# Antibody recognition of a Halanaerobiales heme-binding protein

The target is a heme-binding protein from Halanaerobiales: MKITLDIAEKIAQKCVDKAEEINVPMIISIMGDDGRLIVFKKMNNALPVSIKISQAKAYTAYALKMRSDELGKLSQPGEMLYGIDTVCDDIVLFGGGIPLKVKGELVGSIGVSGGSVEEDMTVAEAGEEFFNNRYTSN

The starting antibody Fv, with each chain numbered sequentially, is: VH: EVQLVQSGAEVKKPGSSVKVSCKASGYTFRSYDISWVRQAPGQGLEWMGEIFPSSGSAYYAQKFQGRVTITADESTSTAYMELSSLRSEDTAVYYCAREDYDDGAFEYWGQGTLVTVSS VL: NFMLTQPHSVSESPGKTVTISCTRSSGDIGLSAVQWYQQRPGSAPTTVIYRNNKRASGVPDRFSGSIDSSSNSASLTISGLKTEDEADYYCQSYDIDLSGVVFGGGTKLTVL

The two are predicted to dock like this:
């Protein structure tokens, strides 16, 4: 159960297709089950800061095995993980990072950056949906 | 609206090669795999390989590794399958097919191309 | 990496129910979605079931798909058999190595 280069390229292309559909240039990062980058795609005119942020979102989803927006809810002042991003490098607390799981086991992650958090999640969810429809039984 | 139109039937001699084309229309060609599936007379479906046109990456079933080459031309929205060192057992109908990612099924098939290998 | 094994042929009378099995040789049947195709002579296959148990558009509700983890198999069930159901049926899944598509060997359904 490993995300190969072939799978990662397809996931990334579905993200690119969705980003083109909503007309927001994005940067997409796909990581394996070891938290290492397999595919990085920078759409033309994507925001430069999203180079680092898309990778950090993918890493966050890998490292915490949860969506980065979910982590964000747990990391607000007064919540149990408040300050996690000050202790752990490359953690982001807002949407755009999605773990890829098969039967509850992490096999990779998606990170998308370039628009609003909602737009980033919409694009990341297109990649996740493709992966789930093709490679899991639901 | 999605259509896959294949080249016509071919008669080939043993030891030669055949190249079948599959012209796609009605969708974003670069974004979907095209698979090649063959069927010998009276036999089942046999997957030969696929190509992802955006990357140009092709993958082949082990049985065909070394004899099959699958390519894609984005400018014409056309995929190609070339099978070399033909033998009589390669006589088959050759299909191209594209999956529908929402369904996860091969929803779109070409009409098939009969390749006959005889002396 | 794996094979999908189907019976070579099945037959049943009009109005009856038939089940076509598709057994995965290694790894869990539930790892990847299973599709079912119908093929009539001289035609390309058409989808009848996708993602284990969902009917394709225009497919009658007497067609159904299921997965059984205990036998490591998928099944296509056709109730209320009609003579028009006489065809070859193939199951299909994806290899988890993801360079591959796997078809079952096919089942000839005869309606007597």

All structures and binding effects described here are predicted by computation rather than measured in a laboratory.

## The second heavy-chain loop and third light-chain loop

The first candidate combines heavy-chain S55D with light-chain Y94K and comes out behind the starting design in the prediction. Neither antibody can be placed reliably on the target, so contacts cannot explain the difference. The starting design remains the current lead.

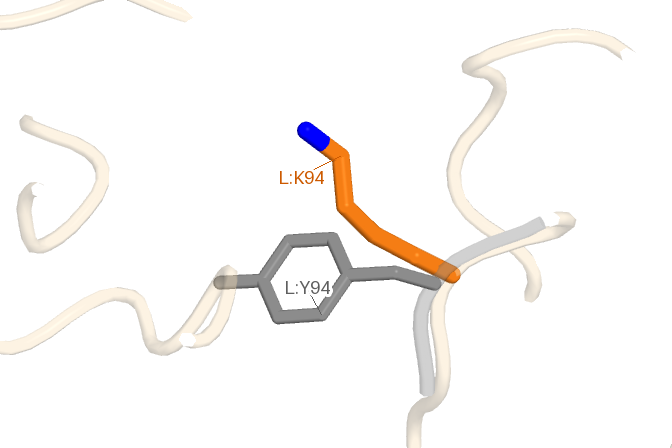
Light-chain Y94K, with the old binder overlaid on the new pose, the old side chain gray and the new one orange; target residues, blue elsewhere, are too distant to be drawn. These views use one predicted model apiece and draw its polar contacts as dashes; the discussion ignores those that don't recur across predictions.

Heavy-chain F52L together with light-chain I96F is predicted to strengthen binding, and both swaps carry forward. The complex now has a well-defined pose. Heavy-chain Leu52 rests against Gln13 on a target helix, while light-chain Phe96 lies among the target's Met1, Lys2, Ile3, Ile7, Phe131 and Tyr135. This largely nonpolar patch is a plausible home for a phenyl ring, but the pair does not reveal which swap matters.

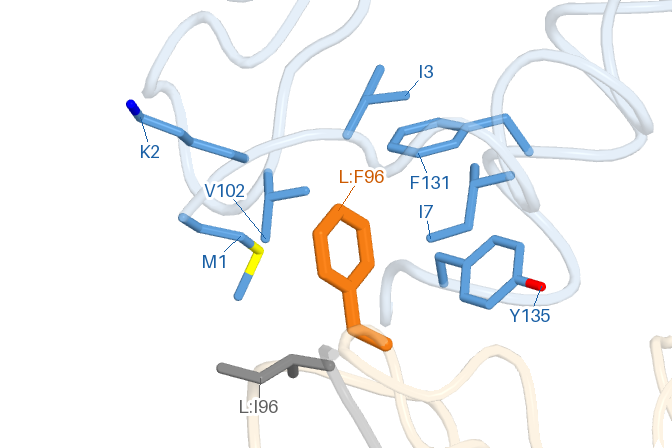
Light-chain I96F, with target Met1, Ile3, Ile7, Phe131 and Tyr135.

## Around target residues 133 to 137

Heavy-chain D102S is predicted to be advantageous and joins the current lead. The aspartate only grazes target Asn133, whereas the serine forms a backbone hydrogen bond with it. A small neutral residue may let the loop settle more closely, at least in this version of the antibody.

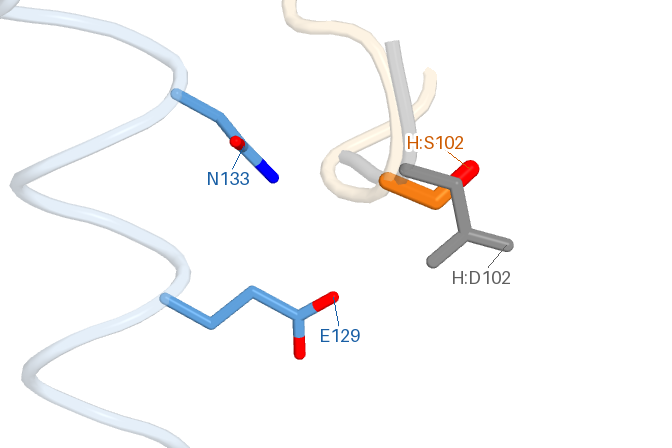
Heavy-chain D102S beside target Glu129 and Asn133.

With light-chain A33T, predicted binding is much stronger, and the swap is kept. The alanine pairs its backbone with that of target Thr136 and touches Ser137. The threonine instead pairs with target Arg134, lies against it, and hydrogen-bonds to the backbone of Asn133 and Arg134.

Nearby, light-chain Gly30 moves its hydrogen bond from target Ser137 to Thr136, and light-chain Leu31 gains a backbone bond to Thr136 and contact with target Val102. The added hydroxyl appears to hold this stretch of the target in a new alignment, outweighing the loss of the bond between heavy-chain Ser102 and target Asn133.

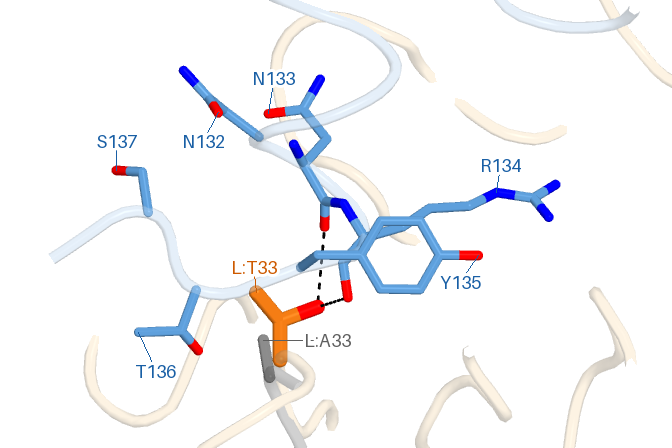
Light-chain A33T alongside target residues Asn132 to Ser137.

Light-chain G30Y is predicted to be damaging and is set aside. The tyrosine reaches target Lys103 and Ser137, and both it and light-chain Ser32 form backbone bonds with Ser137. However, light-chain positions 30 and 31 lose their bonds to target Thr136, and the leucine at 31 leaves target Val102 and Lys103. Glycine probably permits a close backbone fit that the bulky ring disturbs.

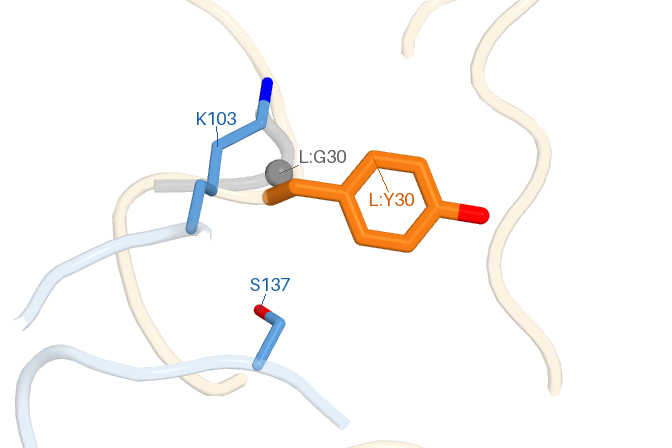
Light-chain G30Y with target Lys103 and Ser137.

## The first loop of each chain

The candidate carrying heavy-chain D103I and light-chain L31E comes out ahead in the prediction and becomes the current lead. Heavy-chain Ile103 brushes target Asn133, where the aspartate has no lasting partner. Light-chain Glu31 retains the leucine's contacts with target Met1, Val102 and Thr136, but not Lys103, which light-chain Asp28 now lies against. Heavy-chain Tyr59 gains a hydrogen bond to target Glu9, and light-chain Phe96 reaches target Val102. The benefit may come from these scattered adjustments and cannot be assigned to either swap.

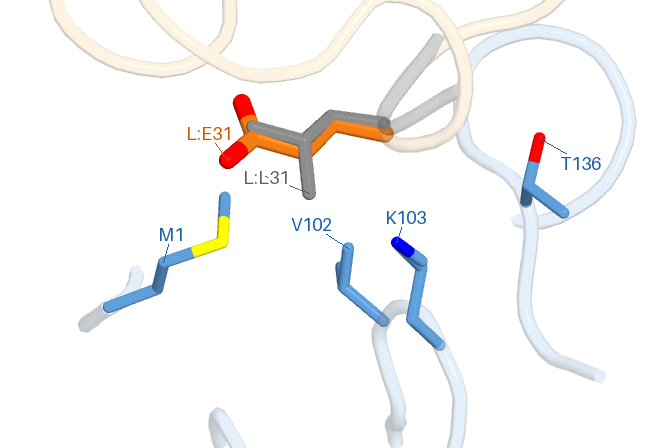
Light-chain L31E among target Met1, Val102, Lys103 and Thr136.

Pairing heavy-chain S31K with heavy-chain E107D is predicted to be helpful, so both are retained. The lysine forms a salt bridge with target Glu21 from a previously unengaged position, while neither acid at heavy-chain 107 holds a target contact. Heavy-chain Ser102 regains its bond to target Asn133, and light-chain Arg51 settles against that residue, although heavy-chain Asp33 loses its salt bridge to target Arg134. The new charge pair is a likely contributor, but it is not tested alone.

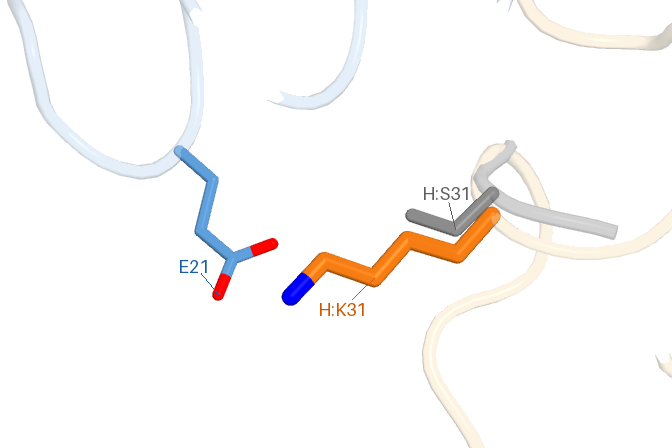
Heavy-chain S31K and target Glu21.

## The third heavy-chain loop

Heavy-chain Y101S with heavy-chain S102D leaves predicted binding about the same, and the current lead stands. The serine keeps the backbone bond to target Asn133 but gives up the tyrosine's contacts with target Lys14 and Phe130. The aspartate loses position 102's bond to Asn133 and sits near the like charge of target Glu129. These apparent losses do not explain the neutral result, which suggests that the earlier preference for serine at 102 depends on its surroundings.

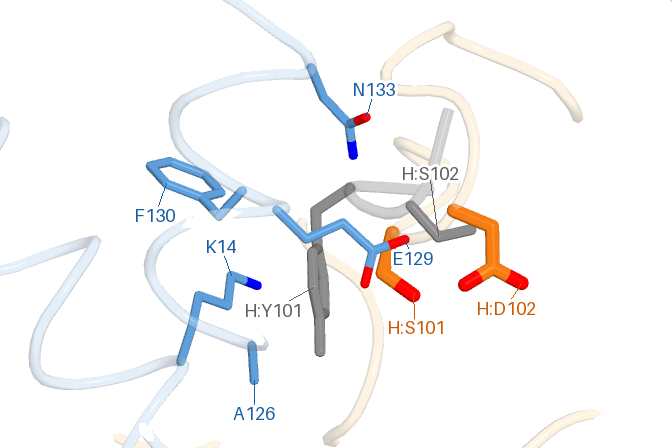
Heavy-chain Y101S and S102D with target Lys14, Glu129, Phe130 and Asn133.

Heavy-chain Y101K plus light-chain K54Q is predicted to be tolerated, without a gain, and is not adopted. Heavy-chain position 101 again loses its contacts with target Lys14 and Phe130 while keeping its backbone bond to Asn133, though the neighboring serine's bond disappears. Light-chain position 54 engages the target with neither side chain. Both candidates suggest that the ring at heavy-chain 101 is dispensable.

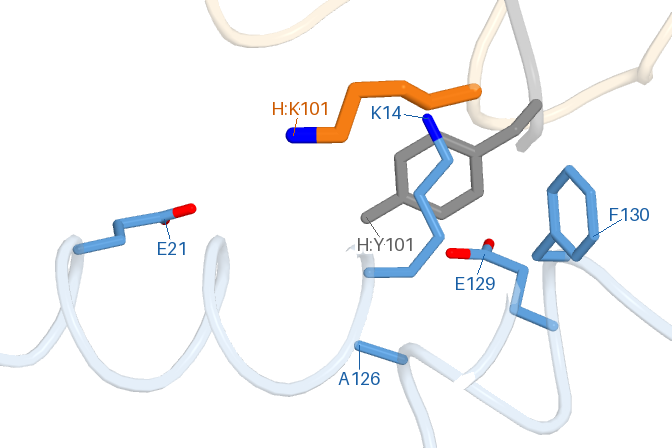
Heavy-chain Y101K with target Lys14, Glu21, Glu129 and Phe130.

## The light chain opposite target Asn133, Arg134 and Tyr135

Heavy-chain S55F combined with light-chain Y94F is predicted to weaken binding and is dropped. Heavy-chain Phe55 touches target Glu9 as well as Gln13, and light-chain Phe94 stays against target Arg134 and Tyr135. Heavy-chain Arg30 gains a salt bridge to target Asp17, but heavy-chain Tyr101 leaves target Phe130, and light-chain Ser99 loses its backbone bond to target Lys10. Either the added bulk at 55 or the missing hydroxyl at 94 could be responsible.

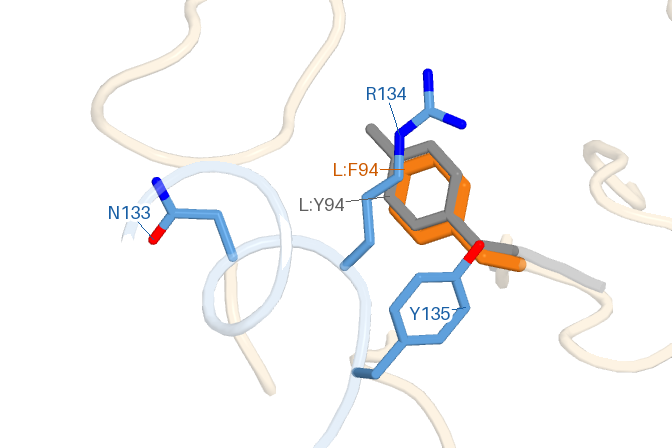
Light-chain Y94F beside target Asn133, Arg134 and Tyr135.

Light-chain F96I, a return to the starting residue, is predicted to be harmless but no better, so phenylalanine stays. Isoleucine covers less of the nonpolar patch, keeping target Met1, Phe131 and Tyr135, while light-chain Ser99 picks up target Ile7. That coverage seems sufficient here, and it hints that heavy-chain F52L mattered in the earlier pair.

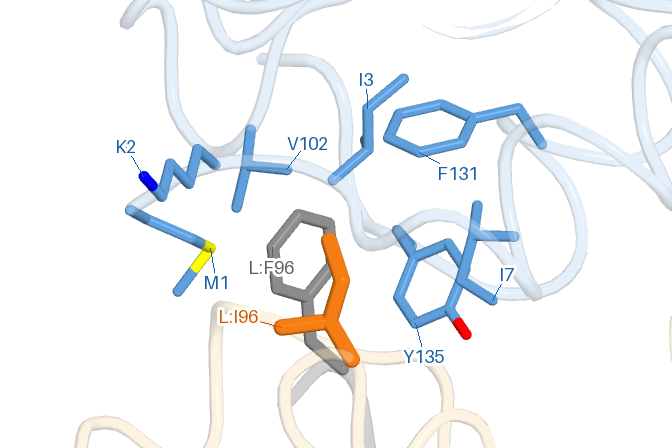
Light-chain F96I among target Met1, Ile7, Val102, Phe131 and Tyr135.

Light-chain R51S comes out about level in the prediction, leaving the current lead unchanged. Arginine lies against target Asn133 and hydrogen-bonds to it, whereas serine scarcely reaches it. The interaction apparently adds little, perhaps because ordering a long, flexible side chain offsets its value.

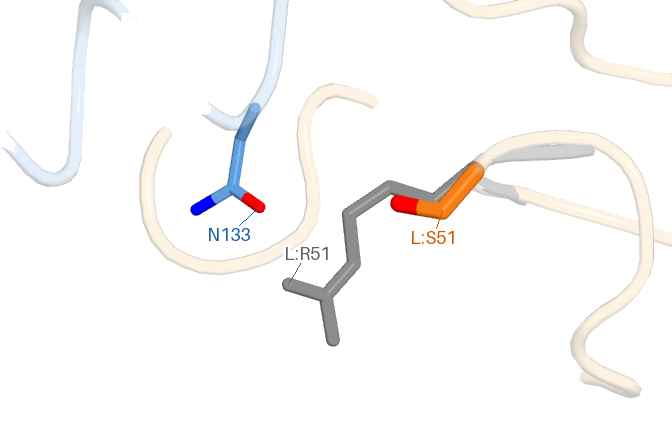
Light-chain R51S and target Asn133.

For light-chain Y94D, predicted binding is much weaker, and the swap is rejected. Aspartate still touches target Arg134 and Tyr135, and even forms a salt bridge with the arginine. Yet light-chain Gly30 slips from target Thr136 to Ser137, while light-chain Asp28 and Glu31 lose their packing against target Lys103 and Val102, respectively. A charge pair seems unable to replace the ring's support for the neighboring loop.

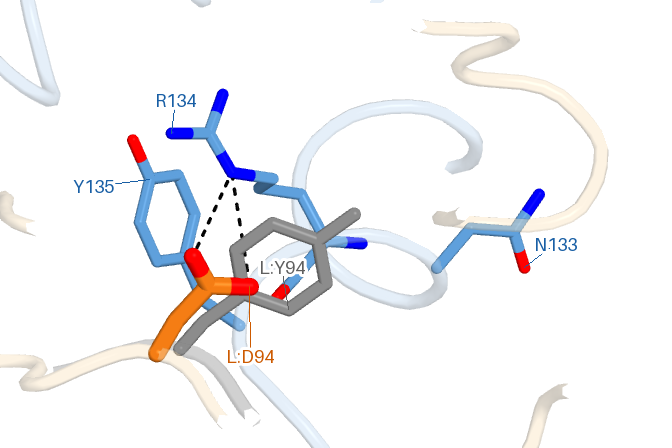
Light-chain Y94D with target Asn133, Arg134 and Tyr135.

Light-chain Y94A is predicted to be severely harmful, so tyrosine is retained. Alanine also touches target Arg134 and Tyr135, but light-chain Gly30 and Glu31 lose their bonds to target Thr136, and light-chain Thr33 no longer rests against Arg134. Since a neutral and a charged replacement both fare so poorly, the missing aromatic bulk is the likely common cause.

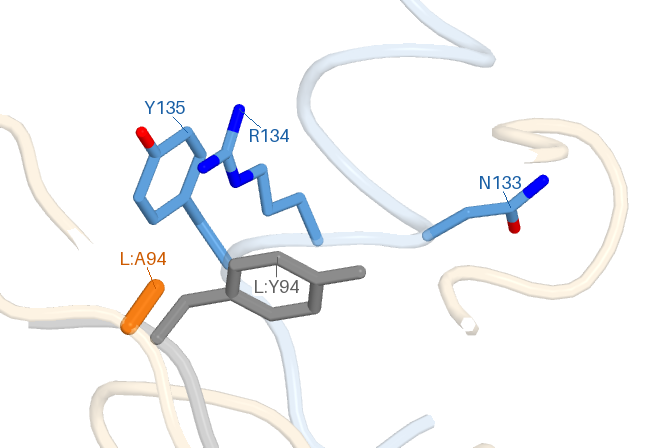
Light-chain Y94A next to target Asn133, Arg134 and Tyr135.

## Target glutamates and the chain ends

Heavy-chain K31H with heavy-chain S102T is predicted to make little difference, and neither swap is carried forward. Histidine trades the salt bridge with target Glu21 for a glancing contact. Threonine preserves the backbone bond to target Asn133 and adds contact with target Glu129. A loss and a gain may cancel, or both may be small.

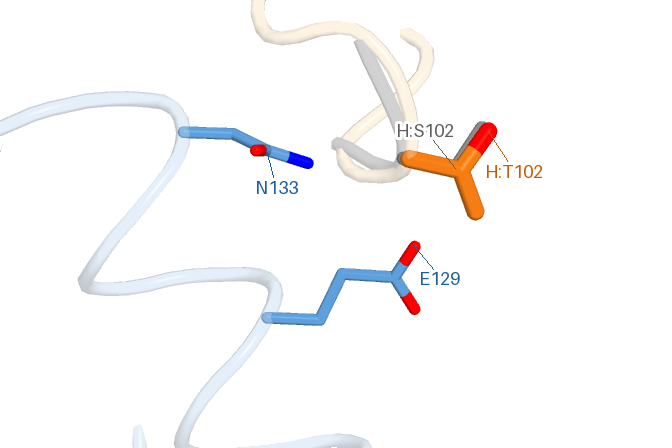
Heavy-chain S102T with target Glu129 and Asn133.

Light-chain S32N together with light-chain F96V comes out behind in the prediction, and the current lead holds. Whereas the serine skims target residues 134 to 136, the asparagine forms a backbone bond with Ser137. Light-chain Asn52 and Gly30 also bond to Ser137, the glycine abandoning target Thr136. Valine keeps only target Met1, Ile7 and Tyr135 of the nonpolar patch, losing the Phe131 contact that isoleucine preserves. The shifted alignment, the smaller side chain, or both may account for the decline.

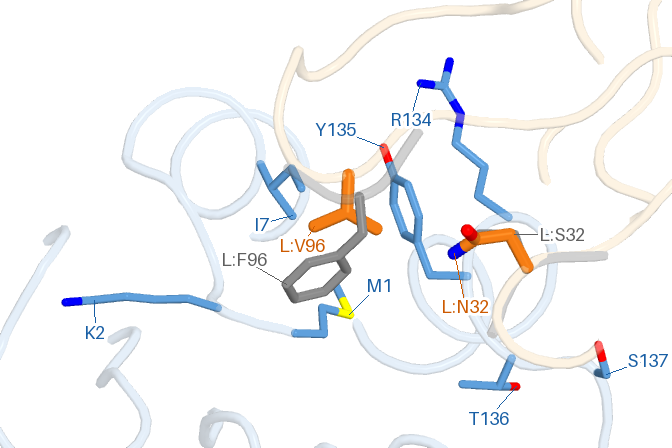
Light-chain F96V and S32N with target Met1, Ile7, Tyr135, Thr136 and Ser137.

## The interface as a whole

The best design carries heavy-chain S31K, F52L, D102S, D103I and E107D, with light-chain L31E, A33T and I96F. Its predicted binding is much stronger than that of the starting antibody, and its interface is modelled with confidence.

Its sequence is: VH: EVQLVQSGAEVKKPGSSVKVSCKASGYTFRKYDISWVRQAPGQGLEWMGEILPSSGSAYYAQKFQGRVTITADESTSTAYMELSSLRSEDTAVYYCAREDYSIGAFDYWGQGTLVTVSS VL: NFMLTQPHSVSESPGKTVTISCTRSSGDIGESTVQWYQQRPGSAPTTVIYRNNKRASGVPDRFSGSIDSSSNSASLTISGLKTEDEADYYCQSYDFDLSGVVFGGGTKLTVL

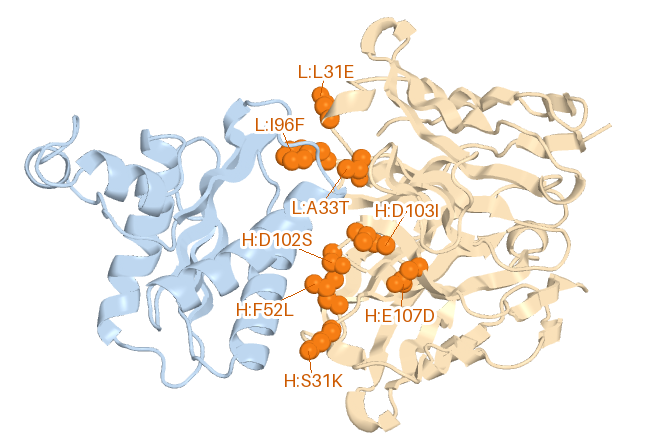
The whole final complex, with the target pale blue, the binder pale orange and side chains that differ from the start as orange spheres.

The predictions favor, above all, a light chain that fits the target's backbone from Asn133 to Thr136. This calls for threonine at light-chain 33, tyrosine at 94 and glycine at 30. Light-chain 96 suits a sizeable nonpolar residue, either phenylalanine or isoleucine, against target Met1, Phe131 and Tyr135.

The favored heavy chain places Leu52 against target Lys10 and Gln13 and complements the surrounding charges. Its Arg30 and Lys31 meet target Glu20 and Glu21, while its Asp33, Glu50 and Glu99 between them engage target Lys10, Lys14 and Arg134, although most of these pairs are not tested by swaps. Heavy-chain 101 and light-chain 51 appear permissive.

The predictions argue against a small residue at light-chain 94, even one offering a salt bridge, and against bulk at light-chain 30. More generally, they disfavor changes that pull the first light-chain loop off target Thr136, even when it gains new bonds to Ser137.